A binder for this site on ribonuclease H from the Patescibacteria group faces a mixed chemical problem. Aromatic rings lie beside asparagines, lysines and exposed loop backbone, so it must cover greasy surface without leaving polar groups stripped of water and short of partners. The structures and binding effects described here may be reasonable, but all are computed and none is measured.

The target: MNEDKKEKIIIYTDGSSSGNPGPGGWAAVILFHPHPASPLLRGRSKEGVFEIGGGEKMTTNNRMELTAVIKALDYFTNFKNFKFIIHTDAEYVLKGITQWARNWQKNGWRTKNRKPVLNQDLWRELIELDLKIKQSGNSIEWKLVLAHTGVVLNERCDKIAVGFSLGGHPDPFRGTLADYQKFLGHKIL

The starting binder, a 66-residue minibinder: EDMETLFFRAEYGLKETLKIASSISPETKRRMLSLYSRANSAAHKGNKKAASEYLDTLEALLEASR

This is the structural model for those sequences.
Amino acid sequence: MNEDKKEKIIIYTDGSSSGNPGPGGWAAVILFHPHPASPLLRGRSKEGVFEIGGGEKMTTNNRMELTAVIKALDYFTNFKNFKFIIHTDAEYVLKGITQWARNWQKNGWRTKNRKPVLNQDLWRELIELDLKIKQSGNSIEWKLVLAHTGVVLNERCDKIAVGFSLGGHPDPFRGTLADYQKFLGHKIL
Amino acid sequence: EDMETLFFRAEYGLKETLKIASSISPETKRRMLSLYSRANSAAHKGNKKAASEYLDTLEALLEASR
């Protein structure tokens, strides 16, 4: 008997800057991942996909990678009983939230070399969001995506983030999964 | 050397470069920022050896510029 019936939310994020420091952008693609056997996903909404993004005039790549994940998670602070699967191509983000943050909170936000952790403003915000979402009965699985290896949704996030970093205002997609697959020219699920 | 230390060295190197940016030549600043970007990129790819070598060079340039 299958007991795992949590609805899934699949998130891809990316950040970019045209210098370190320099103009930057961030993006996320958010999917309600329909499971063929899940009646809840089929009857819930016409909007199965949406994109978010933004820019900053003077930032770094690592700060934009953190910002992308923060902005994506901020959407879901009132959600309950979902499984979140979050993809990033940033080792810095992945290892920080899954491995290093525990020690930072215990040791007063210092690295192994006893120097202050940098980008603390963003790290504190991400850790608070991660905790708040998990405390609402959700789970979060973090996955690494290899950048520039043909993963469609990672490449879409990169295109949006780069667009913002160059001063553009890419129009974010919002719609059904079927329309999104036509828009991208790819099957996703 | 572990990934936390490599990312810290990179971020710290960037911070120190920006602190002295007005007192070094534009070419030296460009070299330092390039070394940061290469180290950060190498670290994101899990290439600890390349990241460490770029950071060794960046840190030597920073020391020579103080």

The binder approaches with helices 1 and 2. Every swap is made in the binder, and each variant is built from and compared with the template, the best design so far.

Q: What happens with T5S in helix 1 and L33H in helix 2?

A: The variant underperforms badly in silico and is dropped. In the template, T5 only grazes the target's N113, and L33 its N20. The variant cannot be placed reliably on the target, and such faint starting contacts do not explain why.

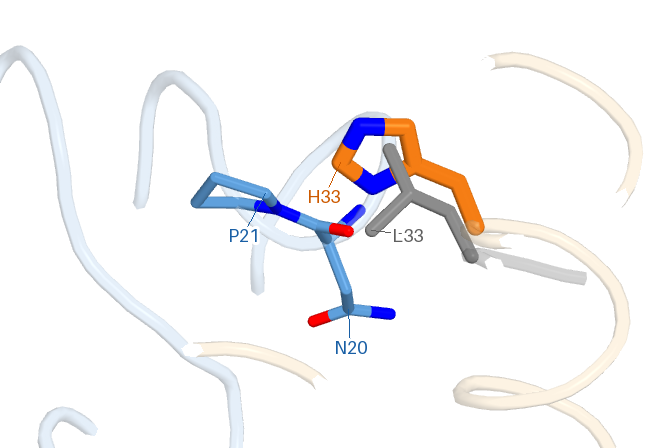
L33H near the target's N20 and P21, with the old side chain gray, the new one orange and target residues blue. Each close-up shows one of several predicted models, with close polar atoms joined by dashes; the text counts only contacts that most of the models share.

Q: How do T5P and F8R, both in helix 1, fare?

A: They are expected to reduce affinity sharply, and the template stays. F8 lies against the target's T111 and K115, but no dependable binding mode emerges for the variant. Proline may distort the helix, or arginine may be repelled by that lysine.

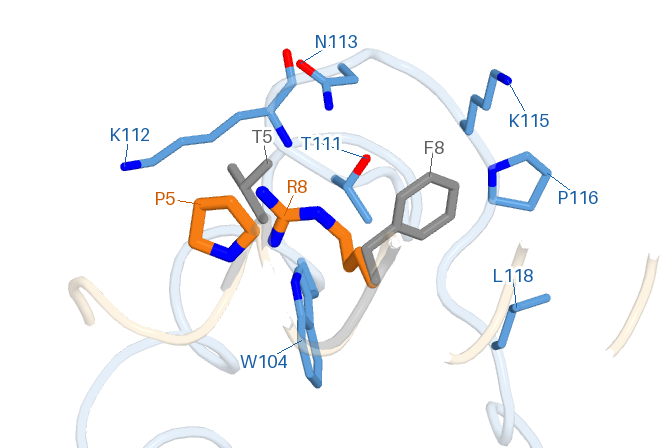
F8R and T5P, laid onto the template's pose, near target T111, N113 and K115.

Q: What about D2E, E4L and Y36L together?

A: This variant is far inferior by the score, and its position on the target is uncertain. In the template, D2 in the opening loop forms a salt bridge with target K112. E4 in helix 1 rests on target W100 and hydrogen-bonds to W104, while Y36 in helix 2 covers target N20. A leucine side chain cannot make E4's hydrogen bond, though any of the swaps could be responsible.

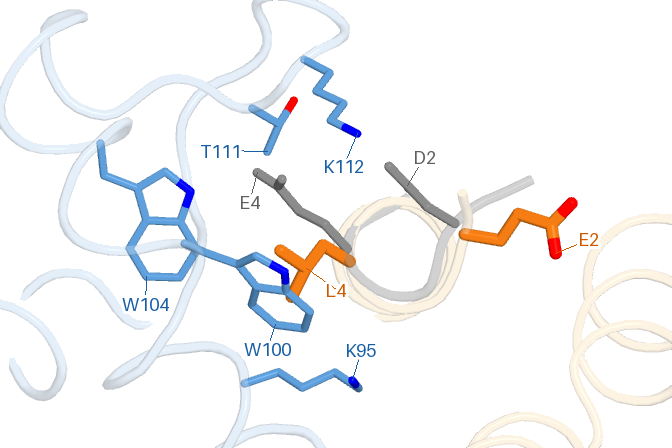
E4L and D2E, laid onto the template's pose, near target W100, W104 and K112.

Q: What comes of pairing L14F in helix 1 with Y36F?

A: A large drop in affinity is predicted, so neither is kept. L14 just reaches the target's N20, P21 and T60, and Y36 also meets N20. One swap adds bulk by this loop and the other removes a hydroxyl, but with no trustworthy model of the complex their effects cannot be separated.

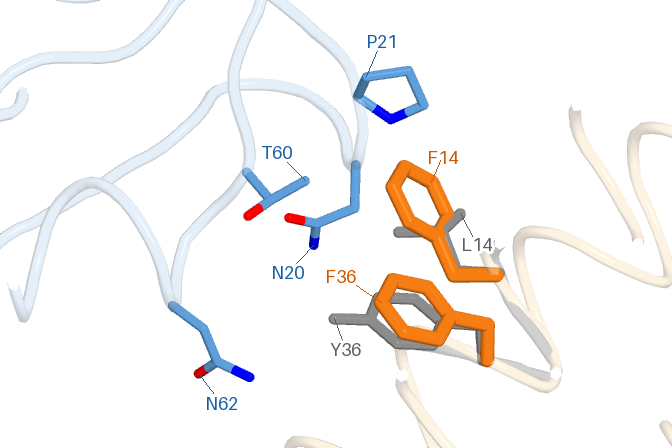
L14F and Y36F, laid onto the template's pose, near target N20, P21 and T60.

Q: What does F8M do alone?

A: It is expected to enhance affinity greatly, and this variant becomes the template. Where phenylalanine met the target's T111 and K115, methionine meets T111 and W104. Further along helix 1, the binder's Y12 gains a hydrogen bond to the backbone of target P116, and both Y12 and K15 settle against target L118. A slimmer, flexible side chain may let the helix seat better along this loop.

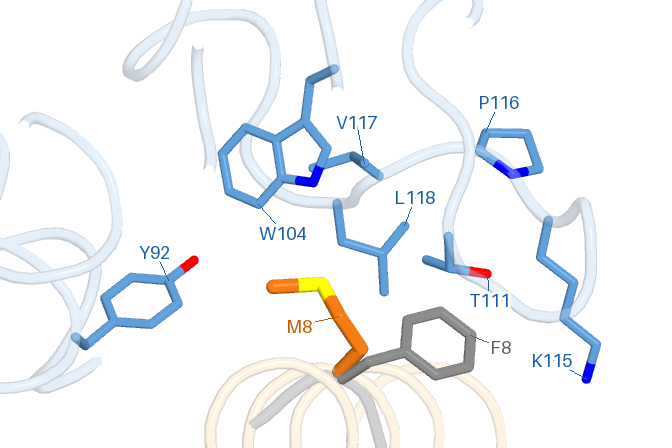
F8M among the target's W104, T111, K115 and L118.

Q: And the neighboring swap, F7Q?

A: It falls far below the template by the score, with no convincing placement. F7 nestles against the target's E91, Y92 and W100. Glutamine is polar and has no ring, so it probably covers this largely aromatic patch poorly.

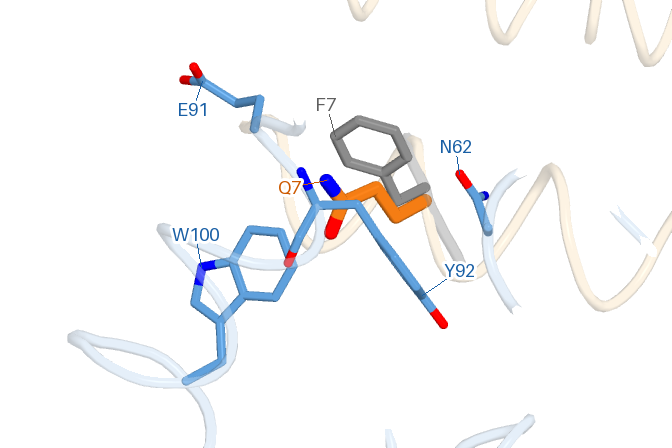
F7Q, laid onto the template's pose, near target E91, Y92 and W100.

Q: What is the effect of N40H in helix 2?

A: Affinity is expected to be much reduced, and N40 stays. Its amide hydrogen-bonds to the target's N62, whereas the histidine variant finds no reliable fit. Histidine can form hydrogen bonds too, but its larger ring may present the polar atoms at the wrong distance or angle.

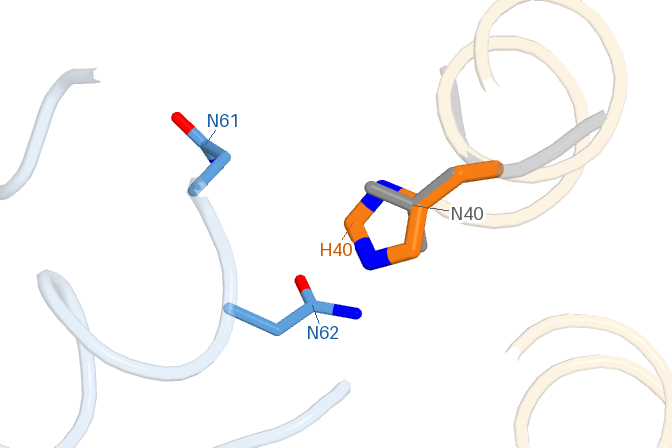
N40H, laid onto the template's pose, near target N61 and N62.

Q: How does helix 1 take M3D, T5S and M8F?

A: The variant underperforms by a wide margin in silico. M3 only brushes the target's K95 and W100, while D3 forms a salt bridge with K95 but sits near the like charge of target E91. Position 5 trades a faint touch on target K112 for one on N113. F8 keeps target T111 but loses W104. The loss fits the earlier preference for methionine over phenylalanine, and shows that a new salt bridge need not improve a design.

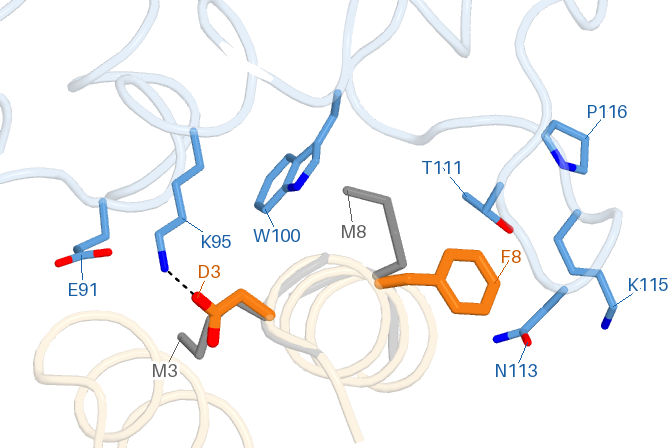
M8F and M3D near the target's E91, K95, W100 and T111.

Q: What follows from reversing a charge with E11K?

A: A steep reduction in affinity is expected, and no credible complex is found. E11 in helix 1 hydrogen-bonds to the target's N62 and N119 and leans on its L118. Glutamate can accept hydrogen bonds from these amides, whereas lysine's side chain only donates, which likely breaks the arrangement.

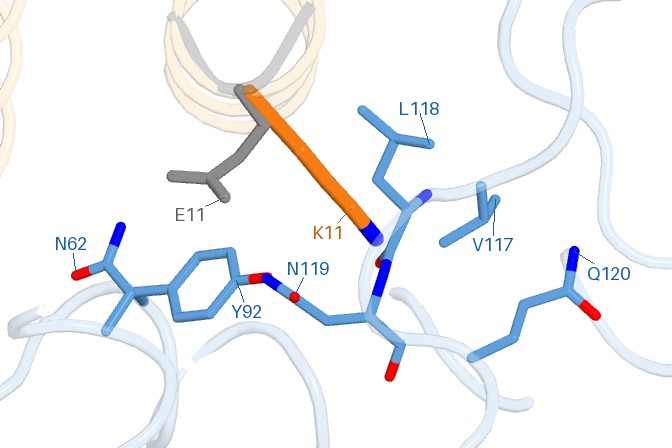
E11K, laid onto the template's pose, near target N62, L118 and N119.

Q: Where does combining M8F, L14F and K29E lead?

A: The result is markedly inferior by the score and has no settled binding mode. In the template, M8 contacts target W104 and T111, L14 skims the target's N20 loop, and K29 in helix 2 has no lasting partner on the target. Undoing F8M is a plausible cause, though it is not isolated here.

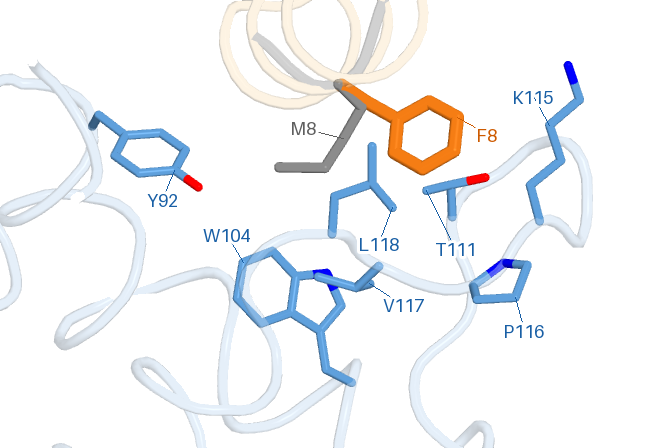
M8F, laid onto the template's pose, near target W104, T111 and K115.

Q: How do E11A and K15Q compare with the template?

A: They underperform heavily in silico, leaving the binder's placement in doubt. Both E11 and K15 lie against target L118, and alanine cannot reproduce E11's hydrogen bonds to target N62 and N119. That agrees with E11K, although K15Q may contribute.

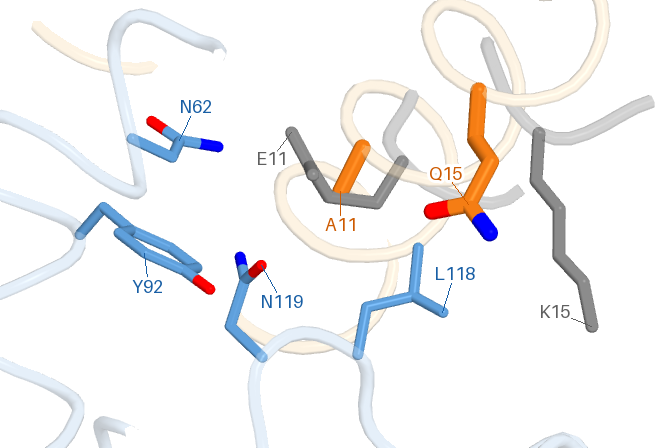
E11A and K15Q near the target's N62, L118 and N119.

Q: What happens when L14F is paired with H44N in helix 2?

A: The pair is superior by the score, and both swaps enter the template. F14 presses on the target's N20, P21 and T60, which leucine scarcely reached. Like histidine, N44 hydrogen-bonds to target N62 and the E91 backbone and touches A90. It gives up packing on target Y92 but bonds to that residue's backbone, and adds a main-chain hydrogen bond with E91. The binder's M3 also settles on target W100. A larger ring may fill a gap while a smaller amide lets the backbones approach, but neither swap can claim the gain alone.

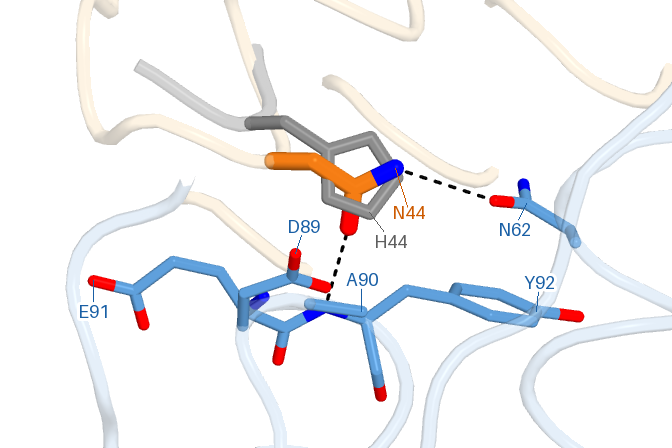
H44N beside the target's N62, A90, E91 and Y92.

Q: What do T5D and S22K in helix 1 do alongside R30A in helix 2?

A: This variant outperforms the template in silico and replaces it. Position 5 only grazes target K112 before and after, positions 22 and 30 make no persistent target contact, and the binder's L18 loses its contact with target P21. The contacts do not explain the gain, though attraction between D5 and that lysine, or steadier helices, could play a part.

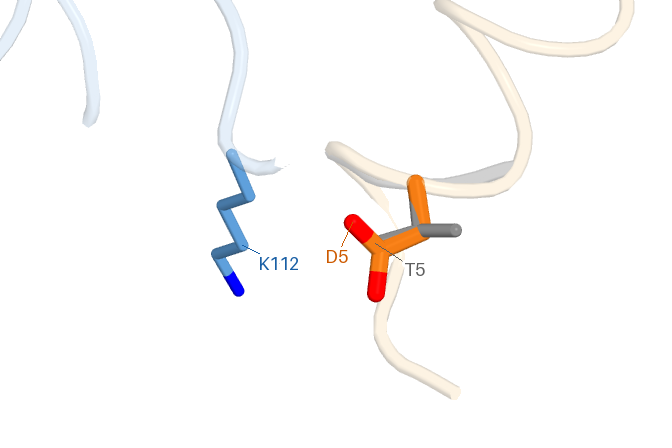
T5D near the target's K112.

Q: How do D2Q, M8Q and Y12F fare?

A: Together they are expected to reduce affinity considerably and are discarded. Q2 loses the salt bridge to target K112, while Q8 still touches target T111, as methionine does. F12 keeps target K115 but loses L118 and the hydrogen bond to the P116 backbone. The missing charge and the missing hydroxyl are both reasonable suspects.

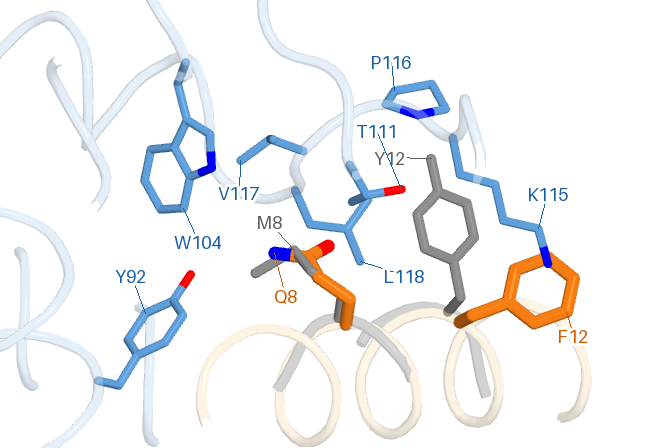
Y12F and M8Q near the target's T111, K115, P116 and L118.

Q: What about F14M with N44Y?

A: By the score, this variant is far inferior. M14 retains target P21 but loses N20 and T60. Y44 keeps target N62 and A90 and packs on Y92, yet forfeits the hydrogen bonds to the backbone of E91 and Y92. The binder's M8 regains target W104, while F7 loses target E91. Tyrosine may be too bulky for a close approach, though the thinner packing at 14 could matter as much.

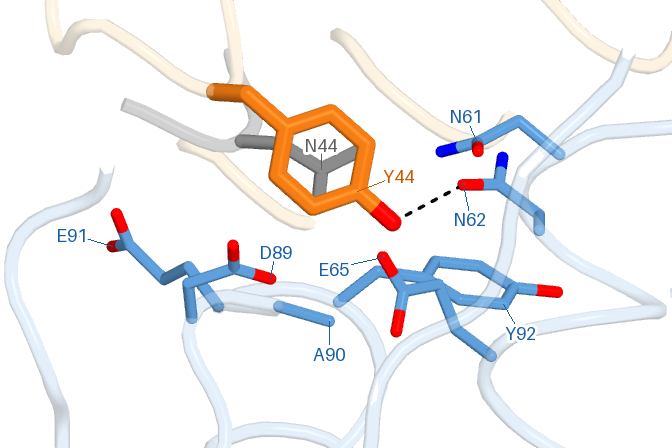
N44Y near the target's N62, A90, E91 and Y92.

Q: What does F14I do on its own?

A: It is expected to reduce affinity substantially, so F14 stays. Isoleucine holds target P21 but misses N20 and T60. The binder's L18 regains P21, but L33 loses it and S37 loses a hydrogen bond to target N20. A short, branched side chain apparently cannot span this surface as the ring does, even though both are hydrophobic.

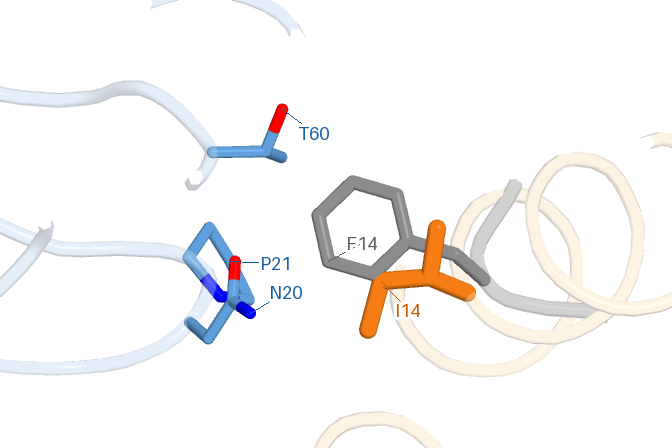
F14I beside the target's N20, P21 and T60.

Q: What results from E4K, F7M and E11I in helix 1?

A: The variant underperforms severely in silico and cannot be positioned with confidence. The swaps remove the glutamate bonded to target W104, the ring against target Y92 and W100, and the glutamate bonded to target N62 and N119. The outcome fits the earlier losses at 7 and 11 without singling out a cause.

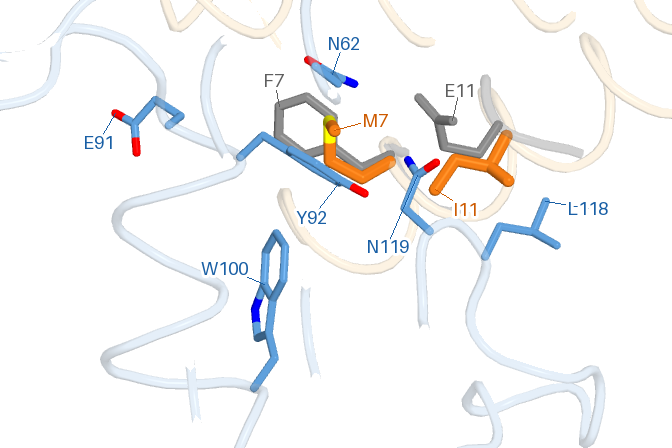
F7M and E11I, laid onto the template's pose, near target N62, Y92, W100 and N119.

The best design overall carries T5D, F8M, L14F, S22K, R30A and H44N. It is far superior to the start by the score, and its interface is predicted with confidence.

Its sequence: EDMEDLFMRAEYGFKETLKIAKSISPETKARMLSLYSRANSAANKGNKKAASEYLDTLEALLEASR

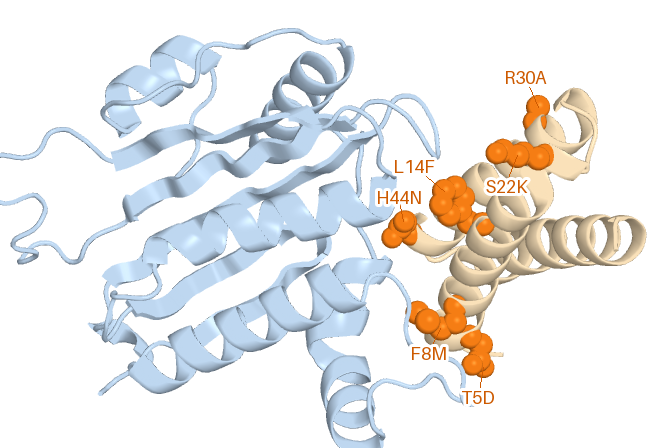
The final complex, with the target pale blue, the binder pale orange and side chains that differ from the start as orange spheres.

For this target, the predictions favor compact or well-aimed polar groups around its N62: glutamate at binder position 11, which also reaches target N119, and asparagine at 40. Asparagine at 44 joins them and binds the backbone of target E91 and Y92, though it is never tested alone. Packing is favored from phenylalanine at 7 against target Y92 and W100, phenylalanine at 14 across target N20, P21 and T60, and flexible methionine at 8 by target T111.

With less direct evidence, the models support keeping binder D2 for target K112, E4 for target W104, Y12 for the target's P116 backbone, K15 for its L118, and L33, Y36 and S37 along its N20 loop. The clearest things to avoid are a polar amide at 7, phenylalanine's bulk at 8, a positive charge at 11, a short branched side chain at 14 and histidine at 40.